# Side-chain swaps in a minibinder against a Fusobacterium DUF2262 protein

The target is a DUF2262 domain-containing protein from Fusobacterium, or possibly one domain of it: MKWYRTKEKNPVKQEAIAFFMREDDYDEYENGIFTVKKVAEDYYIILHNKDENIDILNLEDEKQEINRKIELEYQNNKFIVESLIAQMGGEFFVRYGLGVKEIEMLGSFKQMGGARLKLNNNKIVRIALNYSDLYDIQFFDGEKIEREYKDVYFDEIIDILLD

The starting design is a 76-residue minibinder: SLKELIDRAIDEEDLEEFFDIIIETLERLEEEADEEDKDRIKFIRDLLENAKEEYETDPDNPSPTAVLKFLKREVS

Predicted starting complex, target first:
Amino acid sequence: MKWYRTKEKNPVKQEAIAFFMREDDYDEYENGIFTVKKVAEDYYIILHNKDENIDILNLEDEKQEINRKIELEYQNNKFIVESLIAQMGGEFFVRYGLGVKEIEMLGSFKQMGGARLKLNNNKIVRIALNYSDLYDIQFFDGEKIEREYKDVYFDEIIDILLD
Amino acid sequence: SLKELIDRAIDEEDLEEFFDIIIETLERLEEEADEEDKDRIKFIRDLLENAKEEYETDPDNPSPTAVLKFLKREVS
Repeated sequence: MKWYRTKEKNPVKQEAIAFFMREDDYDEYENGIFTVKKVAEDYYIILHNKDENIDILNLEDEKQEINRKIELEYQNNKFIVESLIAQMGGEFFVRYGLGVKEIEMLGSFKQMGGARLKLNNNKIVRIALNYSDLYDIQFFDGEKIEREYKDVYFDEIIDILLD
Repeated sequence: SLKELIDRAIDEEDLEEFFDIIIETLERLEEEADEEDKDRIKFIRDLLENAKEEYETDPDNPSPTAVLKFLKREVS
């Protein structure tokens, strides 16, 4: 998970977490100073190569934190779509006034939220929040961008769609 | 005129009174219109009545301004 930063402060555990959260096909990791072995789902033993000390690494908390962040991102993206639909006049108007048959929520890792609208003529309109907290609007004909507008204010989106 | 009523409704945030006036105007225009124009006016009136109903149930949610801007372009 490339956006994830662990709260763990122990450097040995940090290195093991970074490896096993990225590489789930591996049961073992070593670096000359310590060895980490998977002993169960989400549970690892850390063996320090120079002494007989044993530490335990439990990834349950790390996985729960990732799931919490994913859920928060989903809720934020859902709020953005709902706000866009409201700004455009509500779902009834969007469907029957603007001629939209499908509304898809945007938003994933590194993609800001927004909406993808499939028009009754099967053309696509993409309305996406950008890093300036403004909207980029793209009108597609198939895979080609037919028109696009950048840095559109939230209250001006409907003006673009009615253009 | 209808265009002036729509402009005032868009510019002034007291939308309830302007909704009613515009809907009543559209009802009268619908009654007086030819059959072809009746269908178009009824479609626009239905959109506006639905926008009013949504505004009255949740005035912070749907933007009635979007529907009014649509209507303004349809009468232009």

The target site is largely hydrophobic. One stretch runs from Ala86 to Gly97 and includes Met88, a loop at Gly89 and Gly90, and the aromatic Phe92, Phe93 and Tyr96. A separate helix adds Ile158, Asp159 and Leu162. The binder meets this surface with its third and fourth helices and the loop between them.

All structures and changes in binding here come from computation, and none has been checked by experiment. Every swap is in the binder, and each variant is compared with the baseline, the best design so far.

## 1. Positions 43 and 66

What happens on swapping phenylalanine 43 to leucine and alanine 66 to proline?

Prediction: The variant ranks far higher and becomes the baseline. In the fourth helix, Ala66 rests against target Met88 and Ile158; Pro66 keeps both and adds Gly89 and Phe93. Proline can suit a helix's first turn, and its ring plausibly fills this hydrophobic patch better. In the binder's loop, Pro62 gains target Ala86 and Gly90, while Ser63 loses Gln87. In the third helix, Leu43 only grazes target Tyr96, which Phe43 lay against. The contacts point toward Pro66, though neither swap is tested alone.

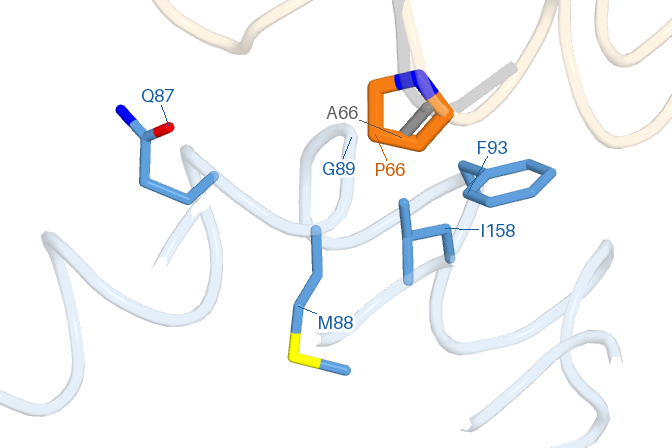
Alanine 66 to proline beside target Met88, Gly89, Phe93 and Ile158, with the old side chain gray, the new one orange and target residues blue. Here and below, any dashes link polar atoms that lie close in one sampled model; only those that persist from model to model count as bonds in the text.

## 2. Positions 22 and 66

How does the design fare with isoleucine 22 to leucine and proline 66 to alanine?

Prediction: The modelled interaction gets much weaker, so the baseline stands. Ala66 holds target Phe93 and Ile158 but gives up Met88 and Gly89. Binder Pro62 loses its packing too, although Ser63 gains a hydrogen bond to the backbone of target Gly89. Position 22 has no lasting target contact either way, making the lost proline the likelier cause.

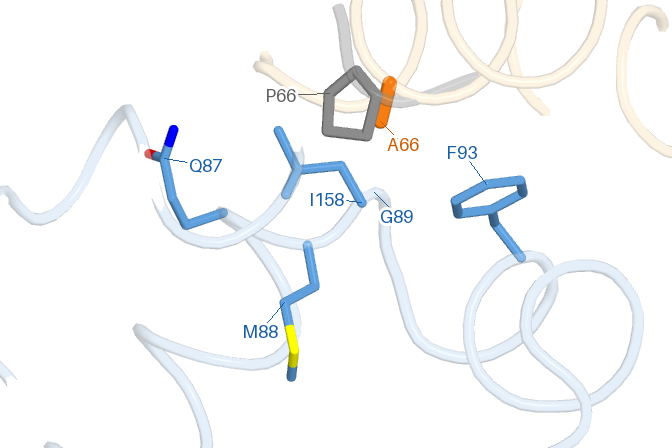
Proline 66 to alanine near target Met88, Gly89, Phe93 and Ile158.

## 3. Positions 50 and 62

What follows from asparagine 50 to lysine with proline 62 to glycine?

Prediction: By the model, this variant is far less likely to bind, and it is dropped. In the baseline, Asn50 lies against target Phe92, and Pro62 covers target Ala86, Gly89 and Gly90. The variant cannot be placed reliably. Glycine may loosen the loop while removing the ring's packing surface, and lysine may fit poorly beside Phe92.

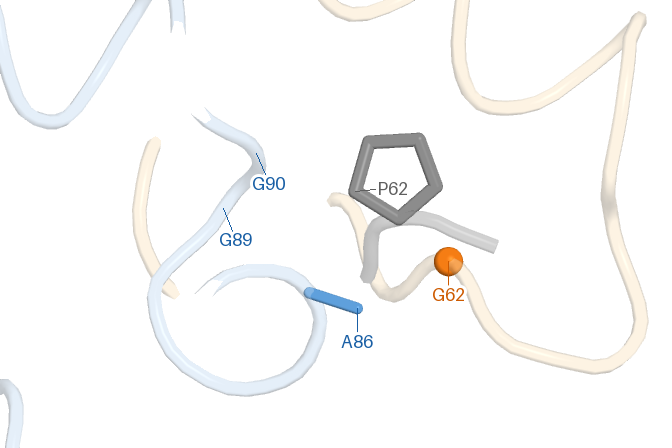
Proline 62 to glycine beside target Ala86, Gly89 and Gly90.

## 4. Positions 47 and 54

Where does a variant with leucine 47 to tyrosine and glutamate 54 to asparagine rank?

Prediction: It ranks lower and is not kept. Both swaps are in the third helix. Tyr47 retains leucine's contacts with target Phe92, Phe93, Tyr96 and Gly97 and adds a hydrogen bond to the Tyr96 backbone. Asn54 loses glutamate's faint contact with target Gly89 and Phe92. These changes do not clearly explain the decline, but an extra hydrogen bond evidently guarantees no gain.

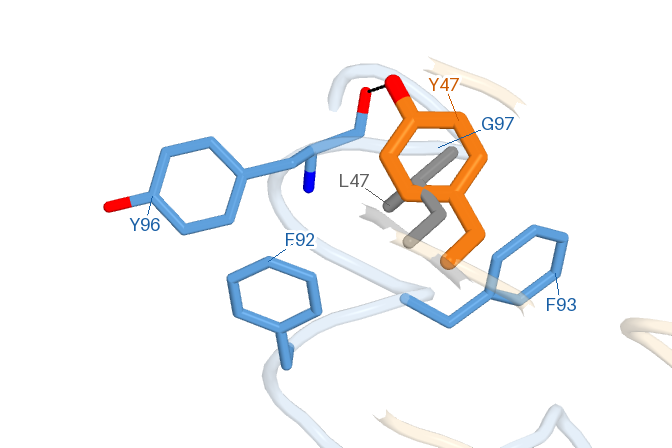
Leucine 47 to tyrosine among target Phe92, Phe93, Tyr96 and Gly97.

## 5. Positions 54 and 73

What is the effect of glutamate 54 to tyrosine and arginine 73 to glutamine?

Prediction: A much weaker modelled interaction leaves the baseline in place. Gln73, in the fourth helix, still hydrogen-bonds to the backbone of target Leu162 but lacks arginine's packing against that residue. Tyr54 loses the light touch on target Gly89 and Phe92. Arginine's long hydrocarbon stem may matter, though either swap could be responsible.

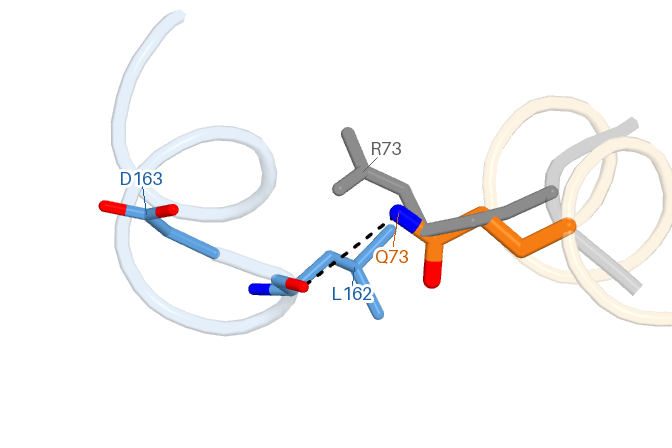
Arginine 73 to glutamine near target Leu162 and Asp163.

## 6. Positions 66 and 70

How does the model respond to proline 66 to leucine and phenylalanine 70 to threonine?

Prediction: The variant ranks far lower and is set aside. Baseline Pro66 and Phe70 both lean on target Phe93, and Phe70 also reaches Leu162. No dependable bound arrangement emerges after the swaps. Leucine may be too bulky for proline's place, and threonine too short to replace an aromatic ring.

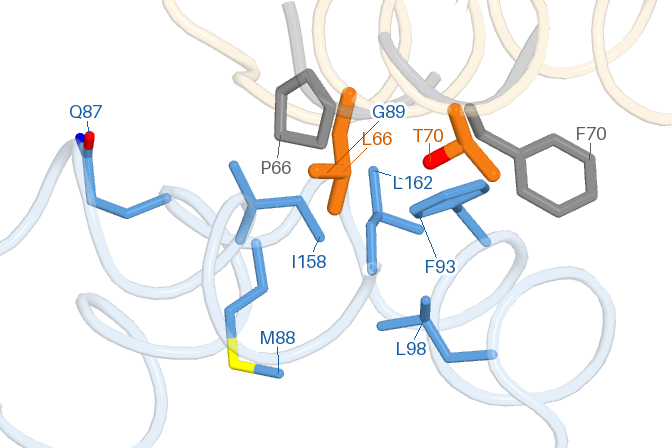
Proline 66 to leucine and phenylalanine 70 to threonine, overlaid on the baseline pose near target Met88, Phe93, Ile158 and Leu162.

## 7. Positions 63 and 70

What comes of serine 63 to aspartate with phenylalanine 70 to histidine?

Prediction: Binding becomes far less likely, by the model, and neither swap is kept. Baseline Ser63 makes a backbone-to-backbone hydrogen bond with target Ala86, while Phe70 sits against target Phe93 and Leu162. The variant's placement is too uncertain to assign contacts. Histidine is aromatic but perhaps too polar here, and aspartate could alter the loop's shape.

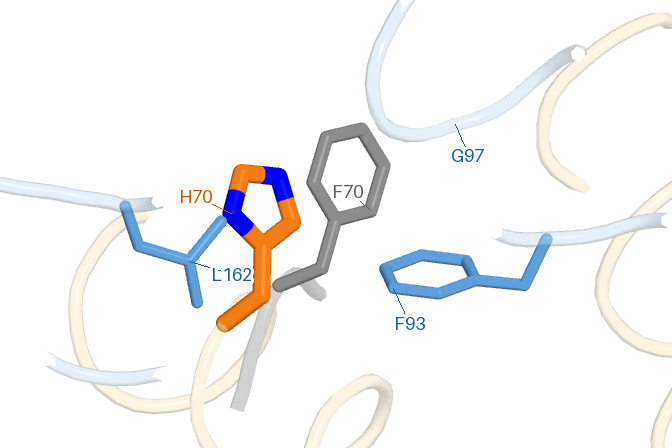
Phenylalanine 70 to histidine, overlaid on the baseline pose beside target Phe93, Gly97 and Leu162.

## 8. Positions 39 and 64

Does the ranking change with aspartate 39 to glutamate and proline 64 to serine?

Prediction: The variant ranks far lower, so the baseline holds. Neither position steadily touches the target, before or after, yet the binder's loop contacts shift. Pro62 trades target Gly89 and Gly90 for Gln87, and Ser63 meets Gly89 but loses its hydrogen bond to Ala86. Pro64, at the start of the fourth helix, may help hold the loop in shape.

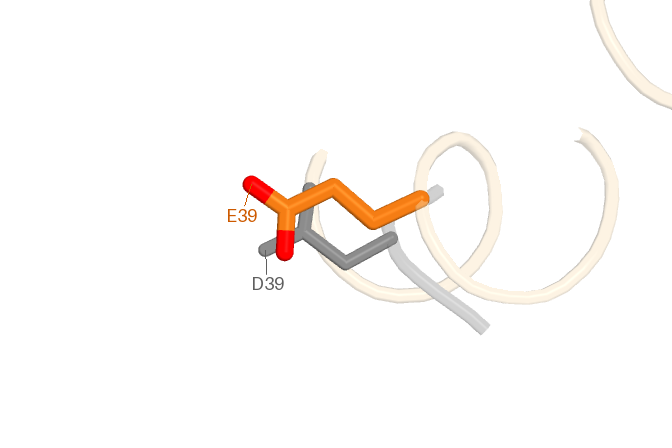
Aspartate 39 to glutamate, with no target residue close enough to show.

## 9. Positions 67 and 69

What do valine 67 to alanine and lysine 69 to arginine do together?

Prediction: They make the modelled interaction much weaker and are discarded. In the baseline's fourth helix, Val67 touches target Phe93 and Lys69 forms a salt bridge with target Asp159. The variant has no trustworthy docked structure. Since arginine keeps the charge, a gap left by alanine is a plausible but unproven cause.

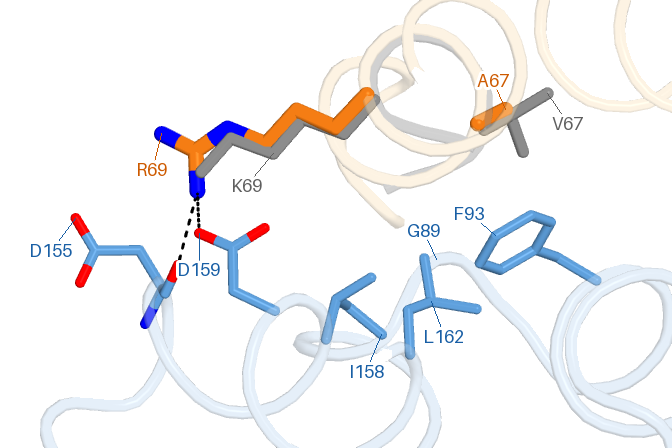
Valine 67 to alanine and lysine 69 to arginine near target Phe93, Asp155, Ile158 and Asp159.

## 10. Positions 62 and 69

How does proline 62 to arginine fare alongside lysine 69 to arginine?

Prediction: The pair ranks far lower and is not carried forward. Arg69 preserves the salt bridge with target Asp159, but Arg62 only brushes target Ala86 and Gly90 and loses Gly89. Binder Ser63 also loses its bond to Ala86, and Pro66 its contact with target Phe93. This suggests that replacing Pro62 unsettles the loop and its neighbors.

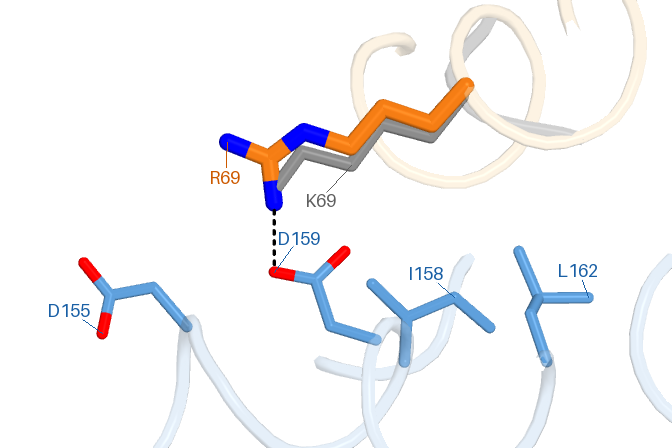
Lysine 69 to arginine beside target Asp155, Ile158, Asp159 and Leu162.

## 11. Positions 70 and 73

What results from phenylalanine 70 to valine and arginine 73 to leucine?

Prediction: The model finds this variant far less likely to bind, and the baseline stays. Phe70 and Arg73 both lie against target Leu162, whereas their replacements cannot be located with confidence. Valine has less reach than phenylalanine, and leucine's side chain cannot hydrogen-bond to the Leu162 backbone. Hydrophobic character alone appears insufficient.

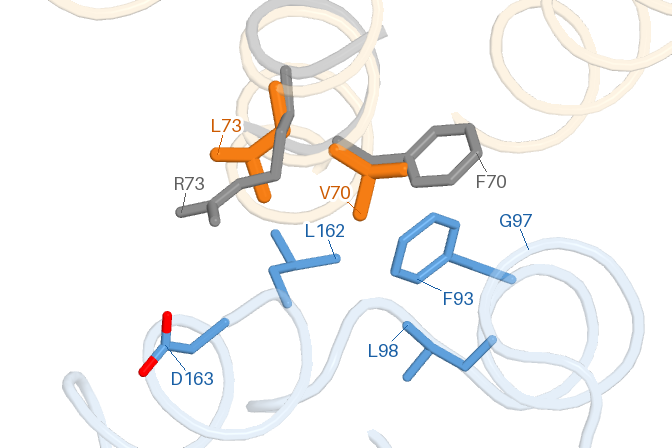
Phenylalanine 70 to valine and arginine 73 to leucine, overlaid on the baseline pose near target Phe93, Gly97 and Leu162.

## 12. Positions 66 and 70

Where do proline 66 to asparagine and phenylalanine 70 to glutamate leave the design?

Prediction: It ranks far lower, and both swaps are dropped. Between them, the original residues cover target Met88, Phe93, Ile158 and Leu162; the variant yields no convincing complex. Burying an amide and a negative charge against these nonpolar side chains would probably cost hydration with little in return.

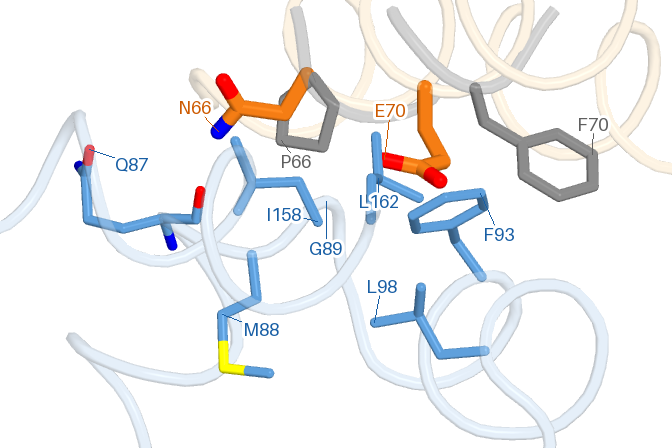
Proline 66 to asparagine and phenylalanine 70 to glutamate, overlaid on the baseline pose near target Met88, Phe93, Ile158 and Leu162.

## 13. Positions 25 and 44

What happens with threonine 25 to serine and isoleucine 44 to leucine?

Prediction: The modelled interaction gets stronger, and this variant becomes the baseline. Position 25 in the second helix and position 44 in the third have no steady hold on the target in either design, so contacts do not explain the gain. Both swaps remove a beta-branched side chain, which might ease helix formation or internal packing.

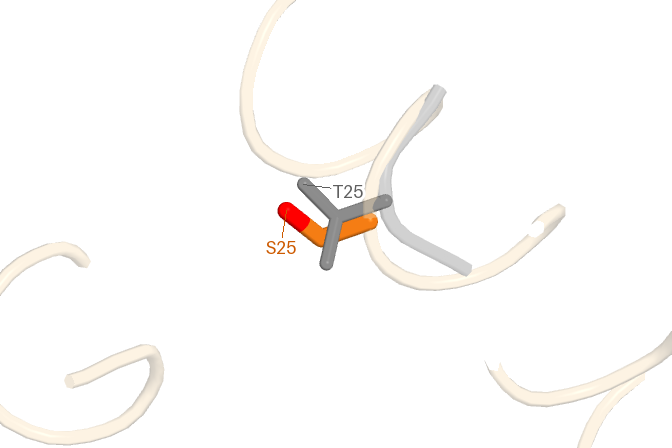
Threonine 25 to serine, with no target residue near enough to draw.

## 14. Positions 4 and 39

How do glutamate 4 to aspartate and aspartate 39 to glutamate affect the ranking?

Prediction: It stays about level, and the baseline is retained. Both swaps preserve charge at helical positions without lasting target contact. Glutamate 39 is tolerated here, which points to the loss of Pro64 as the likelier problem in variant 8.

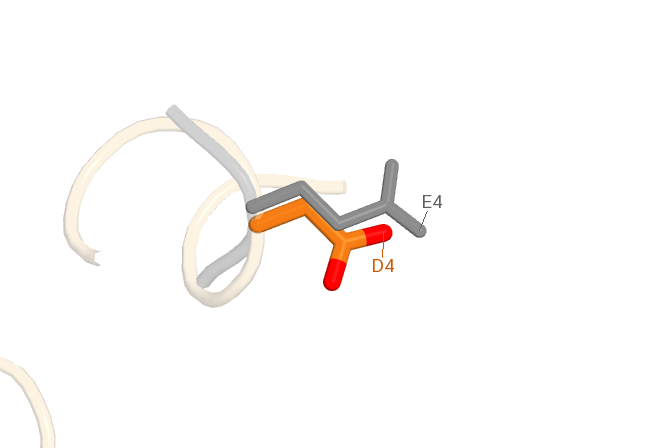
Glutamate 4 to aspartate, with no target residue in drawing range.

## 15. Positions 3 and 34

What follows from lysine 3 to arginine and aspartate 34 to serine?

Prediction: By the model, the variant is about as likely to bind, and it is not adopted. Neither the first-helix position 3 nor the loop position 34 engages the target, before or after, consistent with the lack of change.

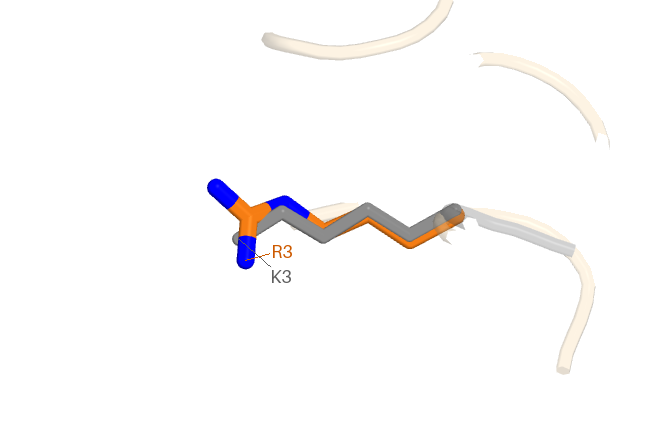
Lysine 3 to arginine, with no target residue close enough to appear.

## 16. Positions 7 and 57

What is the effect of aspartate 7 to glutamine and threonine 57 to alanine?

Prediction: The modelled interaction is essentially unchanged, so the baseline remains. These positions, in the first and third helices, make no persistent target contact in either form. Removing a charge and a hydroxyl there seems to be tolerated.

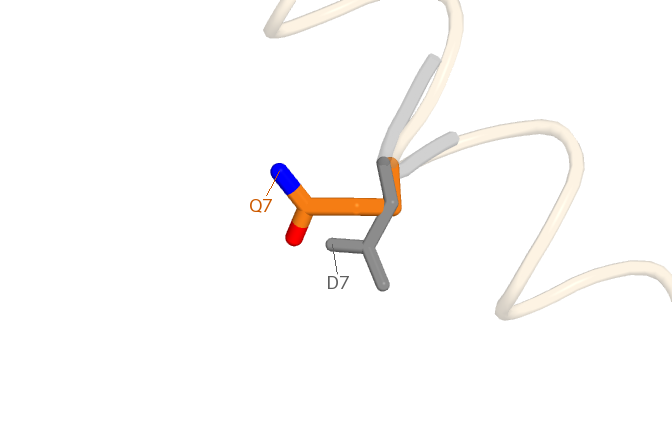
Aspartate 7 to glutamine, with no target residue near enough to include.

## 17. Positions 47 and 73

How does the design fare with leucine 47 to methionine and arginine 73 to phenylalanine?

Prediction: It ranks lower, and the swaps are not kept. Like leucine, Met47 meets target Phe92, Phe93, Tyr96 and Gly97. Phe73 still rests on target Leu162 but loses the hydrogen bond to its backbone, the reverse of glutamine in variant 5. Arginine may be favored for supplying both, although methionine's flexibility could also contribute to the decline.

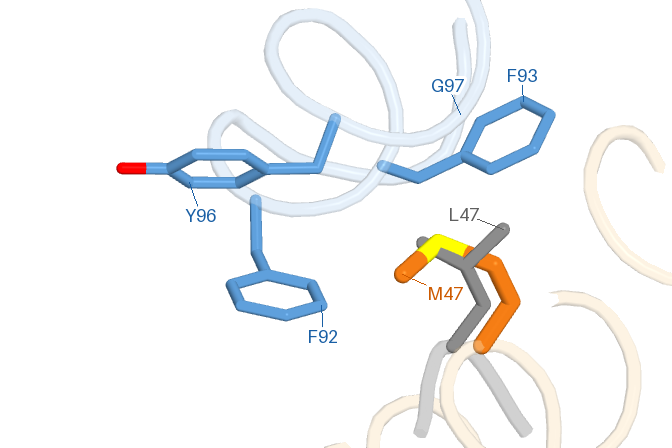
Leucine 47 to methionine among target Phe92, Phe93, Tyr96 and Gly97.

## What this target wants from a binder

The best design overall is variant 13: SLKELIDRAIDEEDLEEFFDIIIESLERLEEEADEEDKDRIKLLRDLLENAKEEYETDPDNPSPTPVLKFLKREVS

It carries phenylalanine 43 to leucine, alanine 66 to proline, threonine 25 to serine and isoleucine 44 to leucine. It ranks far higher than the start, and its interface is predicted with confidence.

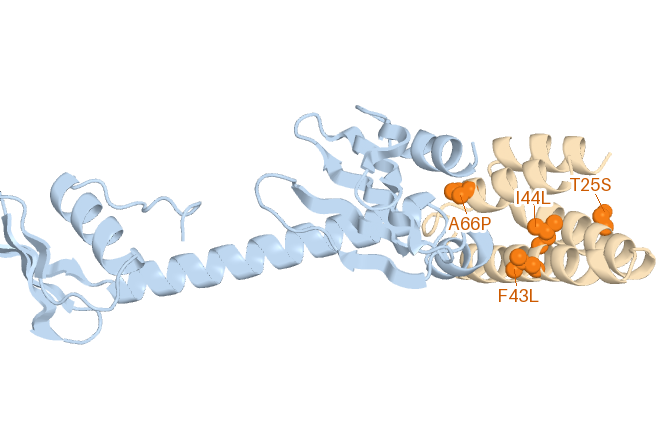
The whole final complex, with the target pale blue, the binder pale orange and side chains that differ from the start as orange spheres.

The predictions favor a hydrophobic cluster around target Phe93: a compact proline at binder position 66, leucine at 47, valine at 67 and a large nonpolar ring at 70. Beside it, they favor a loop that sets Pro62 against target Ala86, Gly89 and Gly90 and lets the Ser63 backbone bond to Ala86, probably with support from Pro64. At the edges, binder Asn50 touches target Phe92, Lys69 offers a positive charge to Asp159, and Arg73 both packs against and hydrogen-bonds to Leu162.

Because the swaps come in pairs, these individual preferences are inferences. Conservative changes away from the interface can help, as at 25 and 44. The predictions argue against replacing the prolines at 62, 64 and 66, putting a smaller or more polar residue at 70, shortening 67, or giving up either of Arg73's roles.